Designing a minibinder against a bacterial PIN family toxin

The surface our binder covers is made of helices and loops, and it mixes exposed aromatic rings with charged side chains, most of them acidic. It belongs to a putative bacterial toxin-antitoxin system toxin component of the PIN family, and the sequence here may be just one domain of that protein.

The target: MRIVLDTNVLIDGFQDDFCAEAKLIDAVRSGELMAVATPKVMKEYRLILGRLIADRQYRSRIEEFLSMLEETEPEFVDVTIDDEEDMKFLEAAVGGEADVVVTSDRHLLDAGEADGVRIITPEEAWRRAEDEMGGQQEWQGIVQGWGLSAHDDDTEE

The starting design, a 63-residue minibinder: QSFEERQLEELKRILKEVVRNKNLSREEKASIRRIVKRILPFIGFSVFVRYYVIEYLARRLRA

Predicted structure:
């Protein structure tokens, strides 16, 4: 699965290490998930890095994230959305052959799809990435092998 | 025994203790969360499994 992240995903990933946004960023940093960006998208990512990231550790995480991005050129998208500033994510997705644009912005989400690119939430993007990579199967093997479900699956007694 | 193997065995021990011990104090729960967060990146799990471990602990250690 190839993705484009709305800039707000990078902002939201700072607020909670365990949210879908942070998990997606970590999957890109590990090389397990492919994210694409155009020069225009990269410029916006670097702008928020300079403005919003005072925390040294999170700044380092975002720099690593940026280093893992596949750079691409934008493609024209023959769709109008409410916020013109968000068109760059759709242009990046079409140009980079991304499957999805990931956002929590209701205006983008209300469009649902543009030129064969789905517009989905961070939570849905994480679920799709996990299904593609078999993460649940790997975890169930650990649960079984280590006996971790003995009280987790118990009903009240 | 490599550093990674030692961290894996430590995680296994911690998770088995969490399964068995329903009387963990608030301080013990906080310590467990901190230790797991520190060691988990050094284990050879996929990013998906790492977050499953975190979610498992969050459910098991709810105050």
């Amino acid at each position: 699965m190839r993705i484009v992240l709305d800039t707000n995903v990078l902002i939201d990933g700072f607020q909670d290490d365990f949210c879908a946004e942070a998990k997606l960023i970590d999957a890109v940093r590990s090389g397990e998930l492919m994210a694409v960006a155009t020069p225009k998208v990269m410029k916006e990512y670097r702008l928020i890095l300079g403005r919003l990231i005072a925390d040294r550790q999170y700044r380092s995480r975002i720099e690593e994230f940026l280093s893992m991005l596949e750079e691409t050129e934008p493609e024209f998208v023959d769709v109008t959305i409410d916020d013109e500033e968000d068109m760059k994510f759709l242009e990046a997705a079409v140009g980079g052959e991304a499957d999805v644009v990931v956002t929590s912005d209701r205006h983008l989400l209300d469009a649902g799809e543009a030129d064969g690119v789905r517009i989905i939430t961070p939570e849905e993007a994480w679920r799709r990435a996990e299904d593609e990579m078999g993460g649940q199967q790997e975890w169930q093997g650990i649960v079984q092998g280590w006996g971790l479900s003995a009280h987790d699956d118990d009903t009240e007694e | 025994q490599s550093f990674e193997e030692r961290q894996l065995e430590e995680l296994k021990r911690i998770l088995k203790e969490v399964v068995r011990n329903k009387n963990l104090s608030r301080e013990e729960k906080a310590s467990i969360r901190r230790i797991v967060k520190r060691i988990l990146p050094f284990i050879g799990f996929s990013v998906f499994v790492r977050y499953y471990v975190i979610e498992y602990l969050a459910r098991r250690l709810r105050a």

All structures and binding outcomes here are computational estimates, and none has been measured.

At the start, the binder's first helix lies against the target's Trp146 and Leu148. Its second helix reaches Asp17 and Phe18, and its third runs across Lys23, Asp26, Trp126, Glu130 and Trp139. Each trial mutates the working design, the best binder so far, and is compared with it.

Trial 1. We change Tyr52 to Lys in the third helix, and the predicted effect is positive. The tyrosine hydrogen-bonds to the target's Glu130 and rests against Gly135, Gln136 and Trp139. Lysine keeps the contact with Trp139, forms a salt bridge with Glu130 and hydrogen-bonds to Gln136. It probably suits this spot because its carbon chain can lie along the ring while its charged tip meets polar partners. Lys52 joins the working design.

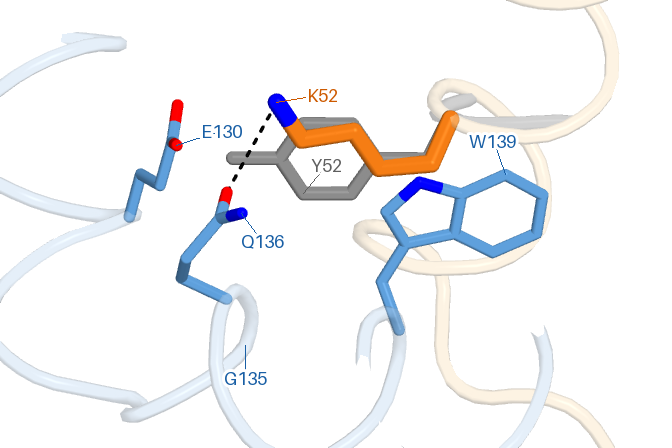
Tyr52 to Lys beside the target's Glu130, Gln136 and Trp139, with the old side chain gray, the new one orange and target residues blue. Only one of the repeated predictions is pictured each time, with dashes for its possible hydrogen bonds; the discussion ignores those that don't recur across predictions.

Trial 2. One turn along, Tyr56 to Phe leaves predicted affinity about the same. Removing the hydroxyl removes a hydrogen bond to the backbone of the target's Leu148, but the ring still touches Trp139 and Leu148. So the ring seems to matter more than the hydroxyl. With nothing gained, Tyr56 stays.

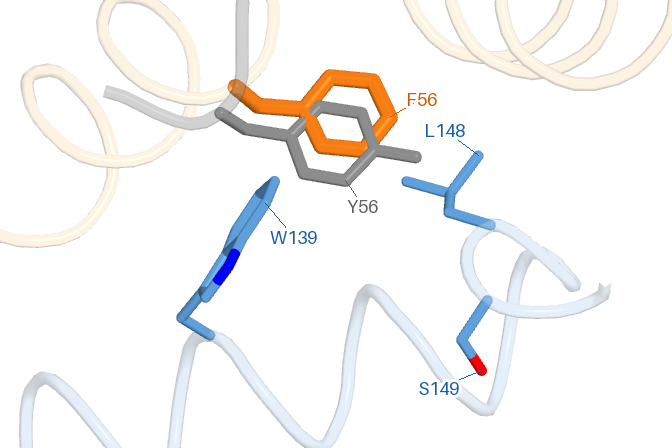
Tyr56 to Phe, with the target's Trp139 and Leu148.

Trial 3. Now Leu8 to Trp in the first helix, together with Val49 to Pro in the third. This variant is expected to be a much weaker binder. Leu8 normally touches the target's Trp146, and Val49 its Glu138, but the variant cannot be placed reliably on the target. Tryptophan may be too bulky, or proline may disturb the helix; we cannot separate the two.

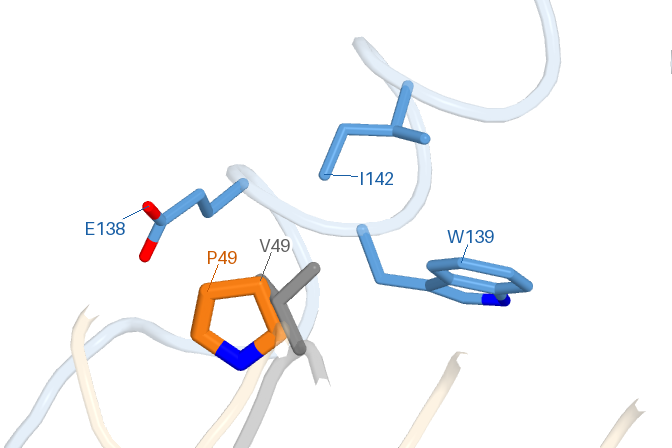
Val49 to Pro, with the target's Glu138, Trp139 and Ile142.

Trial 4. Leu15 to Ile, in the first helix, is paired with Tyr56 to Phe, and the design comes out far behind in the prediction. Leu15 touches both Trp146 and Leu148 of the target, whereas isoleucine reaches only Trp146. Phe56 keeps Trp139 but loses Leu148 altogether. Elsewhere, the binder's Tyr51 no longer rests against Asp26, nor its Arg60 against Ala150. Since Phe56 alone is neutral, suspicion falls on isoleucine's different branching, or on both positions letting go of Leu148 at once.

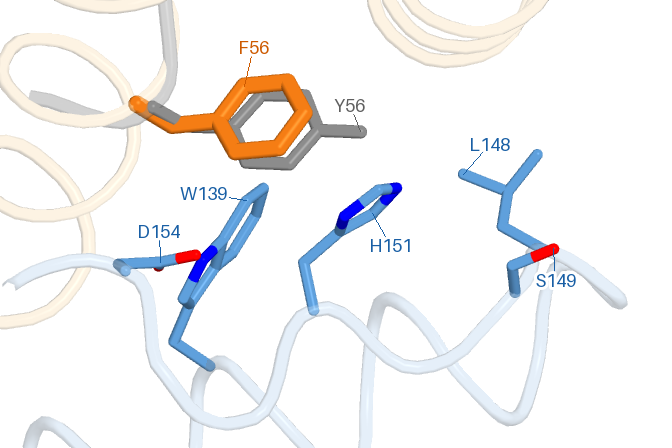
Tyr56 to Phe, with the target's Trp139, Leu148 and His151.

Trial 5. Phe48 to Trp and Tyr51 to Leu, both in the third helix, are expected to reduce affinity sharply. In the working design, Phe48 lies against the target's Trp126, Glu130 and Gly135, while Tyr51 touches Lys23 and Trp126 and hydrogen-bonds to Asp26. The variant has no dependable binding position. A larger ring may crowd the first site, and leucine cannot make the hydrogen bond at the second, so either could be responsible.

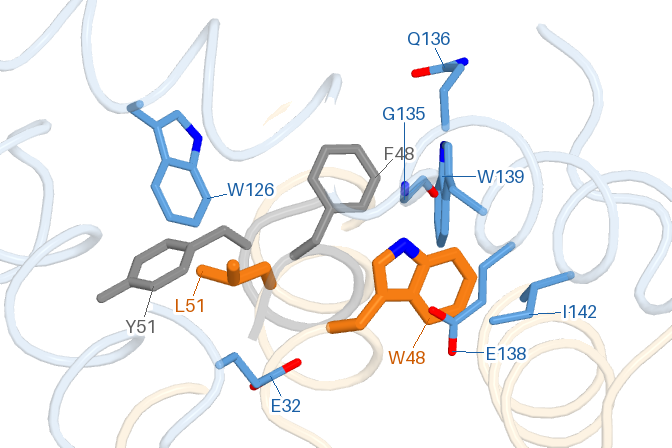
Phe48 to Trp and Tyr51 to Leu, laid onto the earlier design's pose, with target residues including Glu32, Trp126 and Trp139.

Trial 6. With Lys22 to Arg in a loop and Lys52 to Arg in the third helix, the prediction hardly moves. Position 22 loses its salt bridge to the target's Asp153, and the binder's Arg60 loses touch with Ala150. Arg52, though, reproduces the lysine's contacts with Glu130, Gln136 and Trp139. Those peripheral contacts appear dispensable, and we keep both lysines.

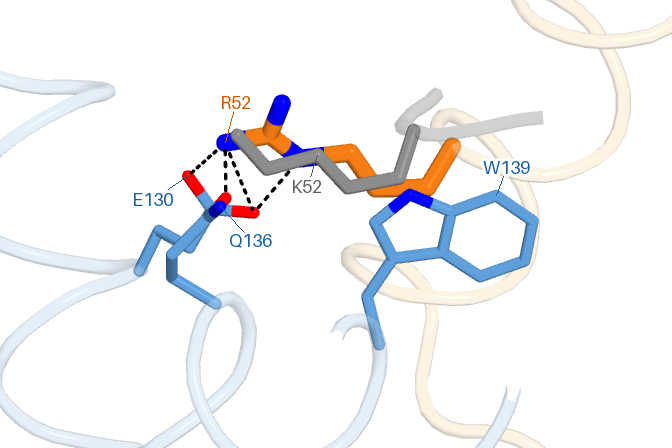
Lys52 to Arg, with the target's Glu130, Gln136 and Trp139.

Trial 7. For Tyr51 to Glu on its own, the predicted effect is strongly negative. Glutamate still touches the target's Lys23 and Trp126, but the hydrogen bond to Asp26 is gone, and a negative charge now sits close to that aspartate. Repulsion is a likely cause, along with the loss of the ring and its hydroxyl, which the leucine in trial 5 also lacks.

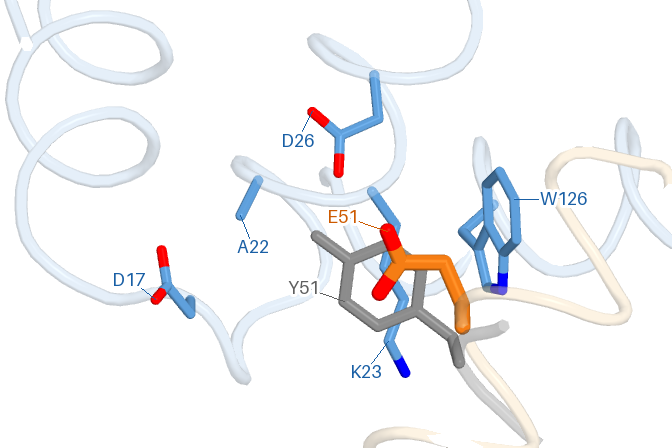
Tyr51 to Glu, with the target's Lys23, Asp26 and Trp126.

Trial 8. Next come Lys16 to Gln in the first helix and Phe48 to Ala in the third. Together they are expected to enhance affinity. Lys16 only grazes the target's Trp146 and Leu148, whereas glutamine hydrogen-bonds to the backbone of Trp146. Alanine, small as it is, keeps the contacts with Trp126 and Glu130 and trades Gly135 for Met133. The gain could come from the new hydrogen bond, an easier fit at position 48, or both. Both mutations enter the working design.

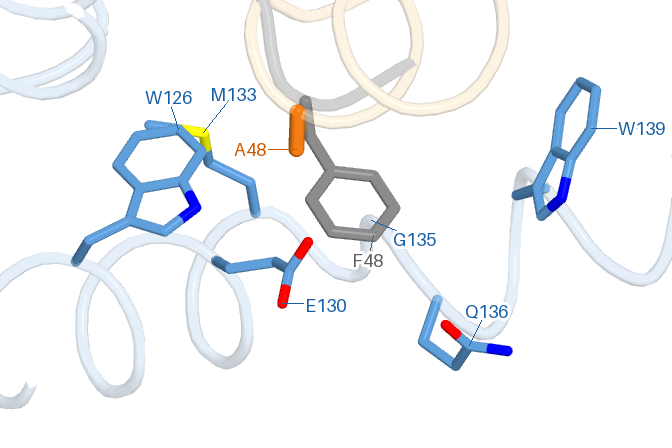
Phe48 to Ala, with the target's Trp126, Glu130, Met133 and Gly135.

Trial 9. Ile54 to Met, in the third helix, comes out level in the prediction. Isoleucine touches the target's Phe18, while the more flexible methionine finds no lasting partner. That contact apparently contributes little, and Ile54 remains.

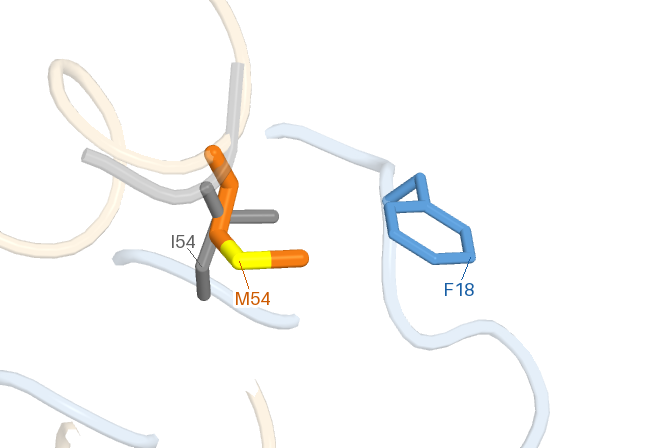
Ile54 to Met, with the target's Phe18.

Trial 10. We combine Leu8 to Arg with Val49 to Leu, and a much weaker binder is expected. The original residues touch the target's Trp146 and Glu138, respectively, but the variant yields no trustworthy complex. Arginine puts a charge into a nonpolar patch, and leucine adds bulk at position 49. This trial alone cannot tell us which matters.

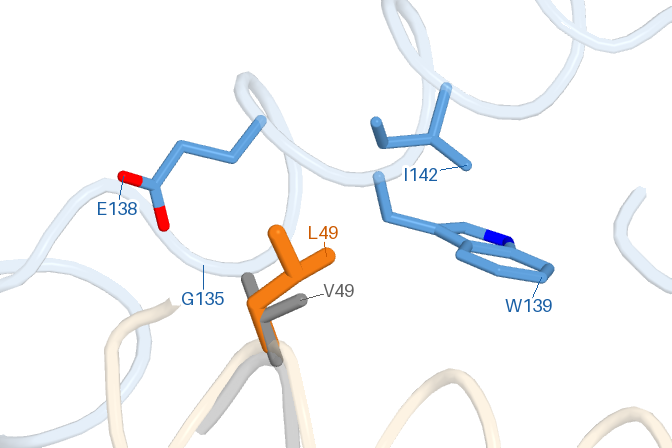
Val49 to Leu, with the target's Glu138, Trp139 and Ile142.

Trial 11. Pro41 to Glu, in the second helix, together with Ile54 to Met has an essentially neutral predicted effect. Neither residue at position 41 engages the target steadily. This time Met54 does touch the target's Phe18, as does the binder's Glu55. Methionine thus fares alike with or without that contact, and neither mutation is kept.

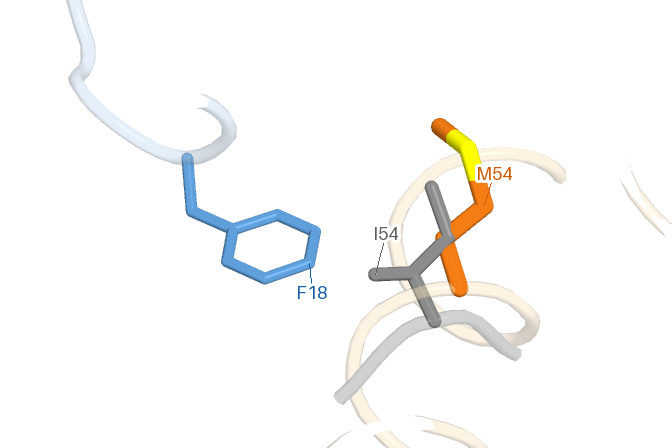
Ile54 to Met, with the target's Phe18.

Trial 12. Val49 to Leu with Tyr56 to Phe is expected to bind about as well as the working design. Leucine extends beyond the target's Glu138 to Trp139 and Ile142, while Phe56 keeps only Trp139. In the binder's loop, Ser46 gains a hydrogen bond to Glu138 and Phe45 loses Ile142. Gains and losses may cancel, and we keep neither mutation. Because Leu49 is tolerated here, Arg8 becomes the likelier cause of the predicted loss in trial 10.

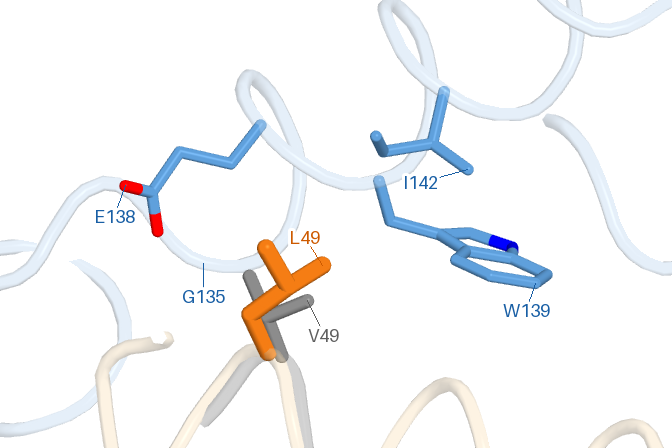
Val49 to Leu, with the target's Gly135, Glu138, Trp139 and Ile142.

Trial 13. Lys52 to Arg, now by itself, makes no appreciable difference to predicted affinity. Arginine keeps the salt bridge to the target's Glu130 and the contact with Trp139, and it exchanges the hydrogen bond to Gln136 for a salt bridge to Glu157. Either long, positive side chain seems to serve, so Lys52 stays.

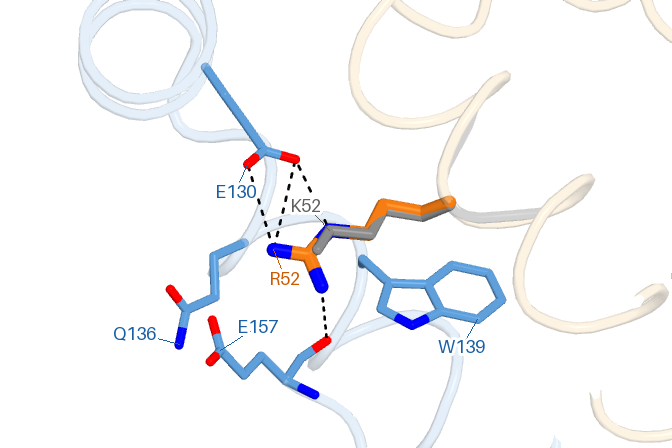
Lys52 to Arg, with the target's Glu130, Gln136, Trp139 and Glu157.

Trial 14. Change Ala48 to Trp, and the design falls far behind in the prediction. Tryptophan touches the target's Trp126, Glu130 and Met133, as alanine does, and adds Gly135, but the binder shifts on the target. The likely reading is that this ring fits only by displacing the binder. That would also fit trial 5, and it shows that extra contact need not help.

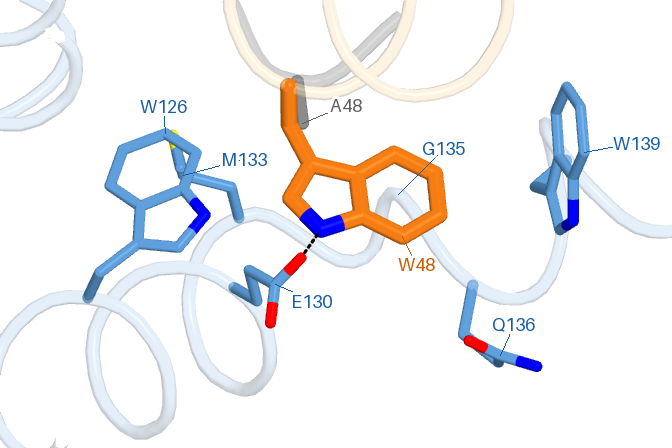
Ala48 to Trp, with the target's Trp126, Glu130, Met133 and Gly135.

Trial 15. Leu11 to Tyr, in the first helix, is expected to reduce affinity greatly. Leu11 is among the side chains gathered around the target's Trp146, and with tyrosine there the model finds no convincing way to seat the binder. The larger, more polar residue may disrupt that cluster or the binder's own fold.

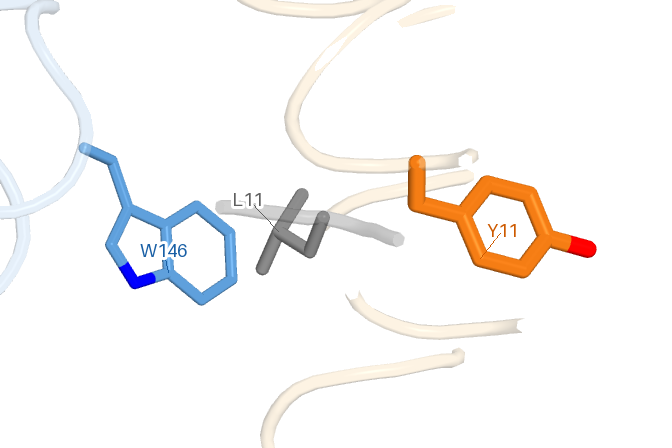
Leu11 to Tyr, with the target's Trp146.

Trial 16. Ser31 to Ala in the second helix and Ala58 to Asn in the third leave the prediction much as it is. Position 31 has no regular contact with the target before or after, and position 58 goes from none to merely brushing the target's Phe18. Both seem too peripheral to matter, and neither mutation is adopted.

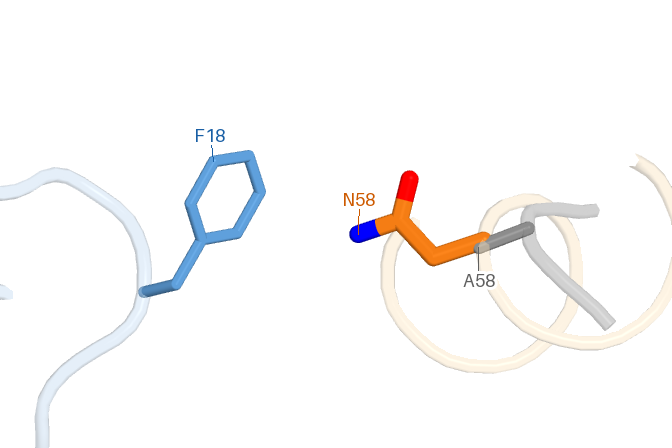
Ala58 to Asn, with the target's Phe18.

Trial 17. For Ser46 to Arg, in the loop before the third helix, with Glu55 to Trp in that helix, the predicted effect is heavily negative. Ser46 lightly touches the target's Glu32 and Glu138, and Glu55 forms a salt bridge with Lys23. The variant has no reliable bound arrangement. Arginine may be too large despite the acidic neighbors, and tryptophan cannot keep the salt bridge, but neither is tested alone.

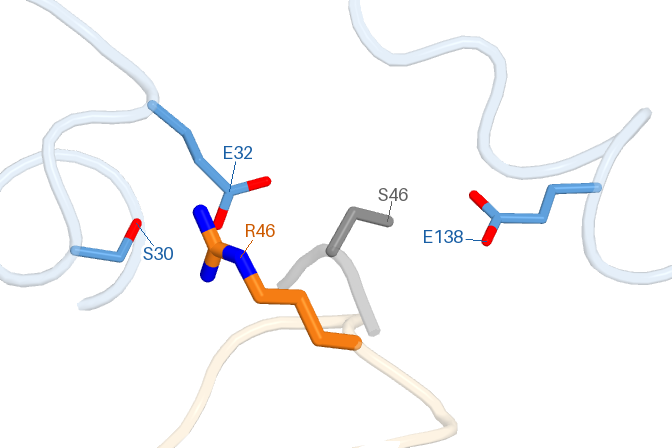
Ser46 to Arg, laid onto the earlier design's pose, with the target's Ser30, Glu32 and Glu138.

The best design overall is the one from trial 8, carrying Tyr52 to Lys, Lys16 to Gln and Phe48 to Ala. It comes out far ahead of the starting design in the prediction, with a confidently modelled interface.

Its sequence: QSFEERQLEELKRILQEVVRNKNLSREEKASIRRIVKRILPFIGFSVAVRYKVIEYLARRLRA

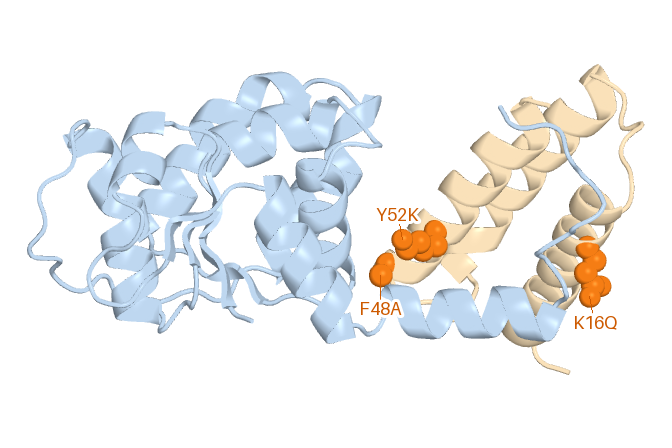
The final complex, with the target pale blue, the binder pale orange and the side chains that differ from the start as orange spheres.

So what does this target want? Around its Trp146 and Leu148, the predictions favor leucines at binder positions 8, 11 and 15. They also favor Gln16, which bonds to the target's backbone, together with a small residue at 48, although those two are only tested as a pair. In the third helix, they favor Tyr51 facing Asp26, lysine or arginine at 52 facing Glu130, and an aromatic ring at 56 against Trp139. Valine or leucine can serve at 49. Val47, Val53 and the Glu55 salt bridge to Lys23 complete much of the modelled interface, though none is tested by itself.

The predictions argue most directly against tryptophan at 48, a negative charge at 51 and tyrosine at 11. On the evidence of paired mutations, they also discourage bulky or charged residues at 8, isoleucine at 15, proline at 49, and large substitutions at 46 and 55 together.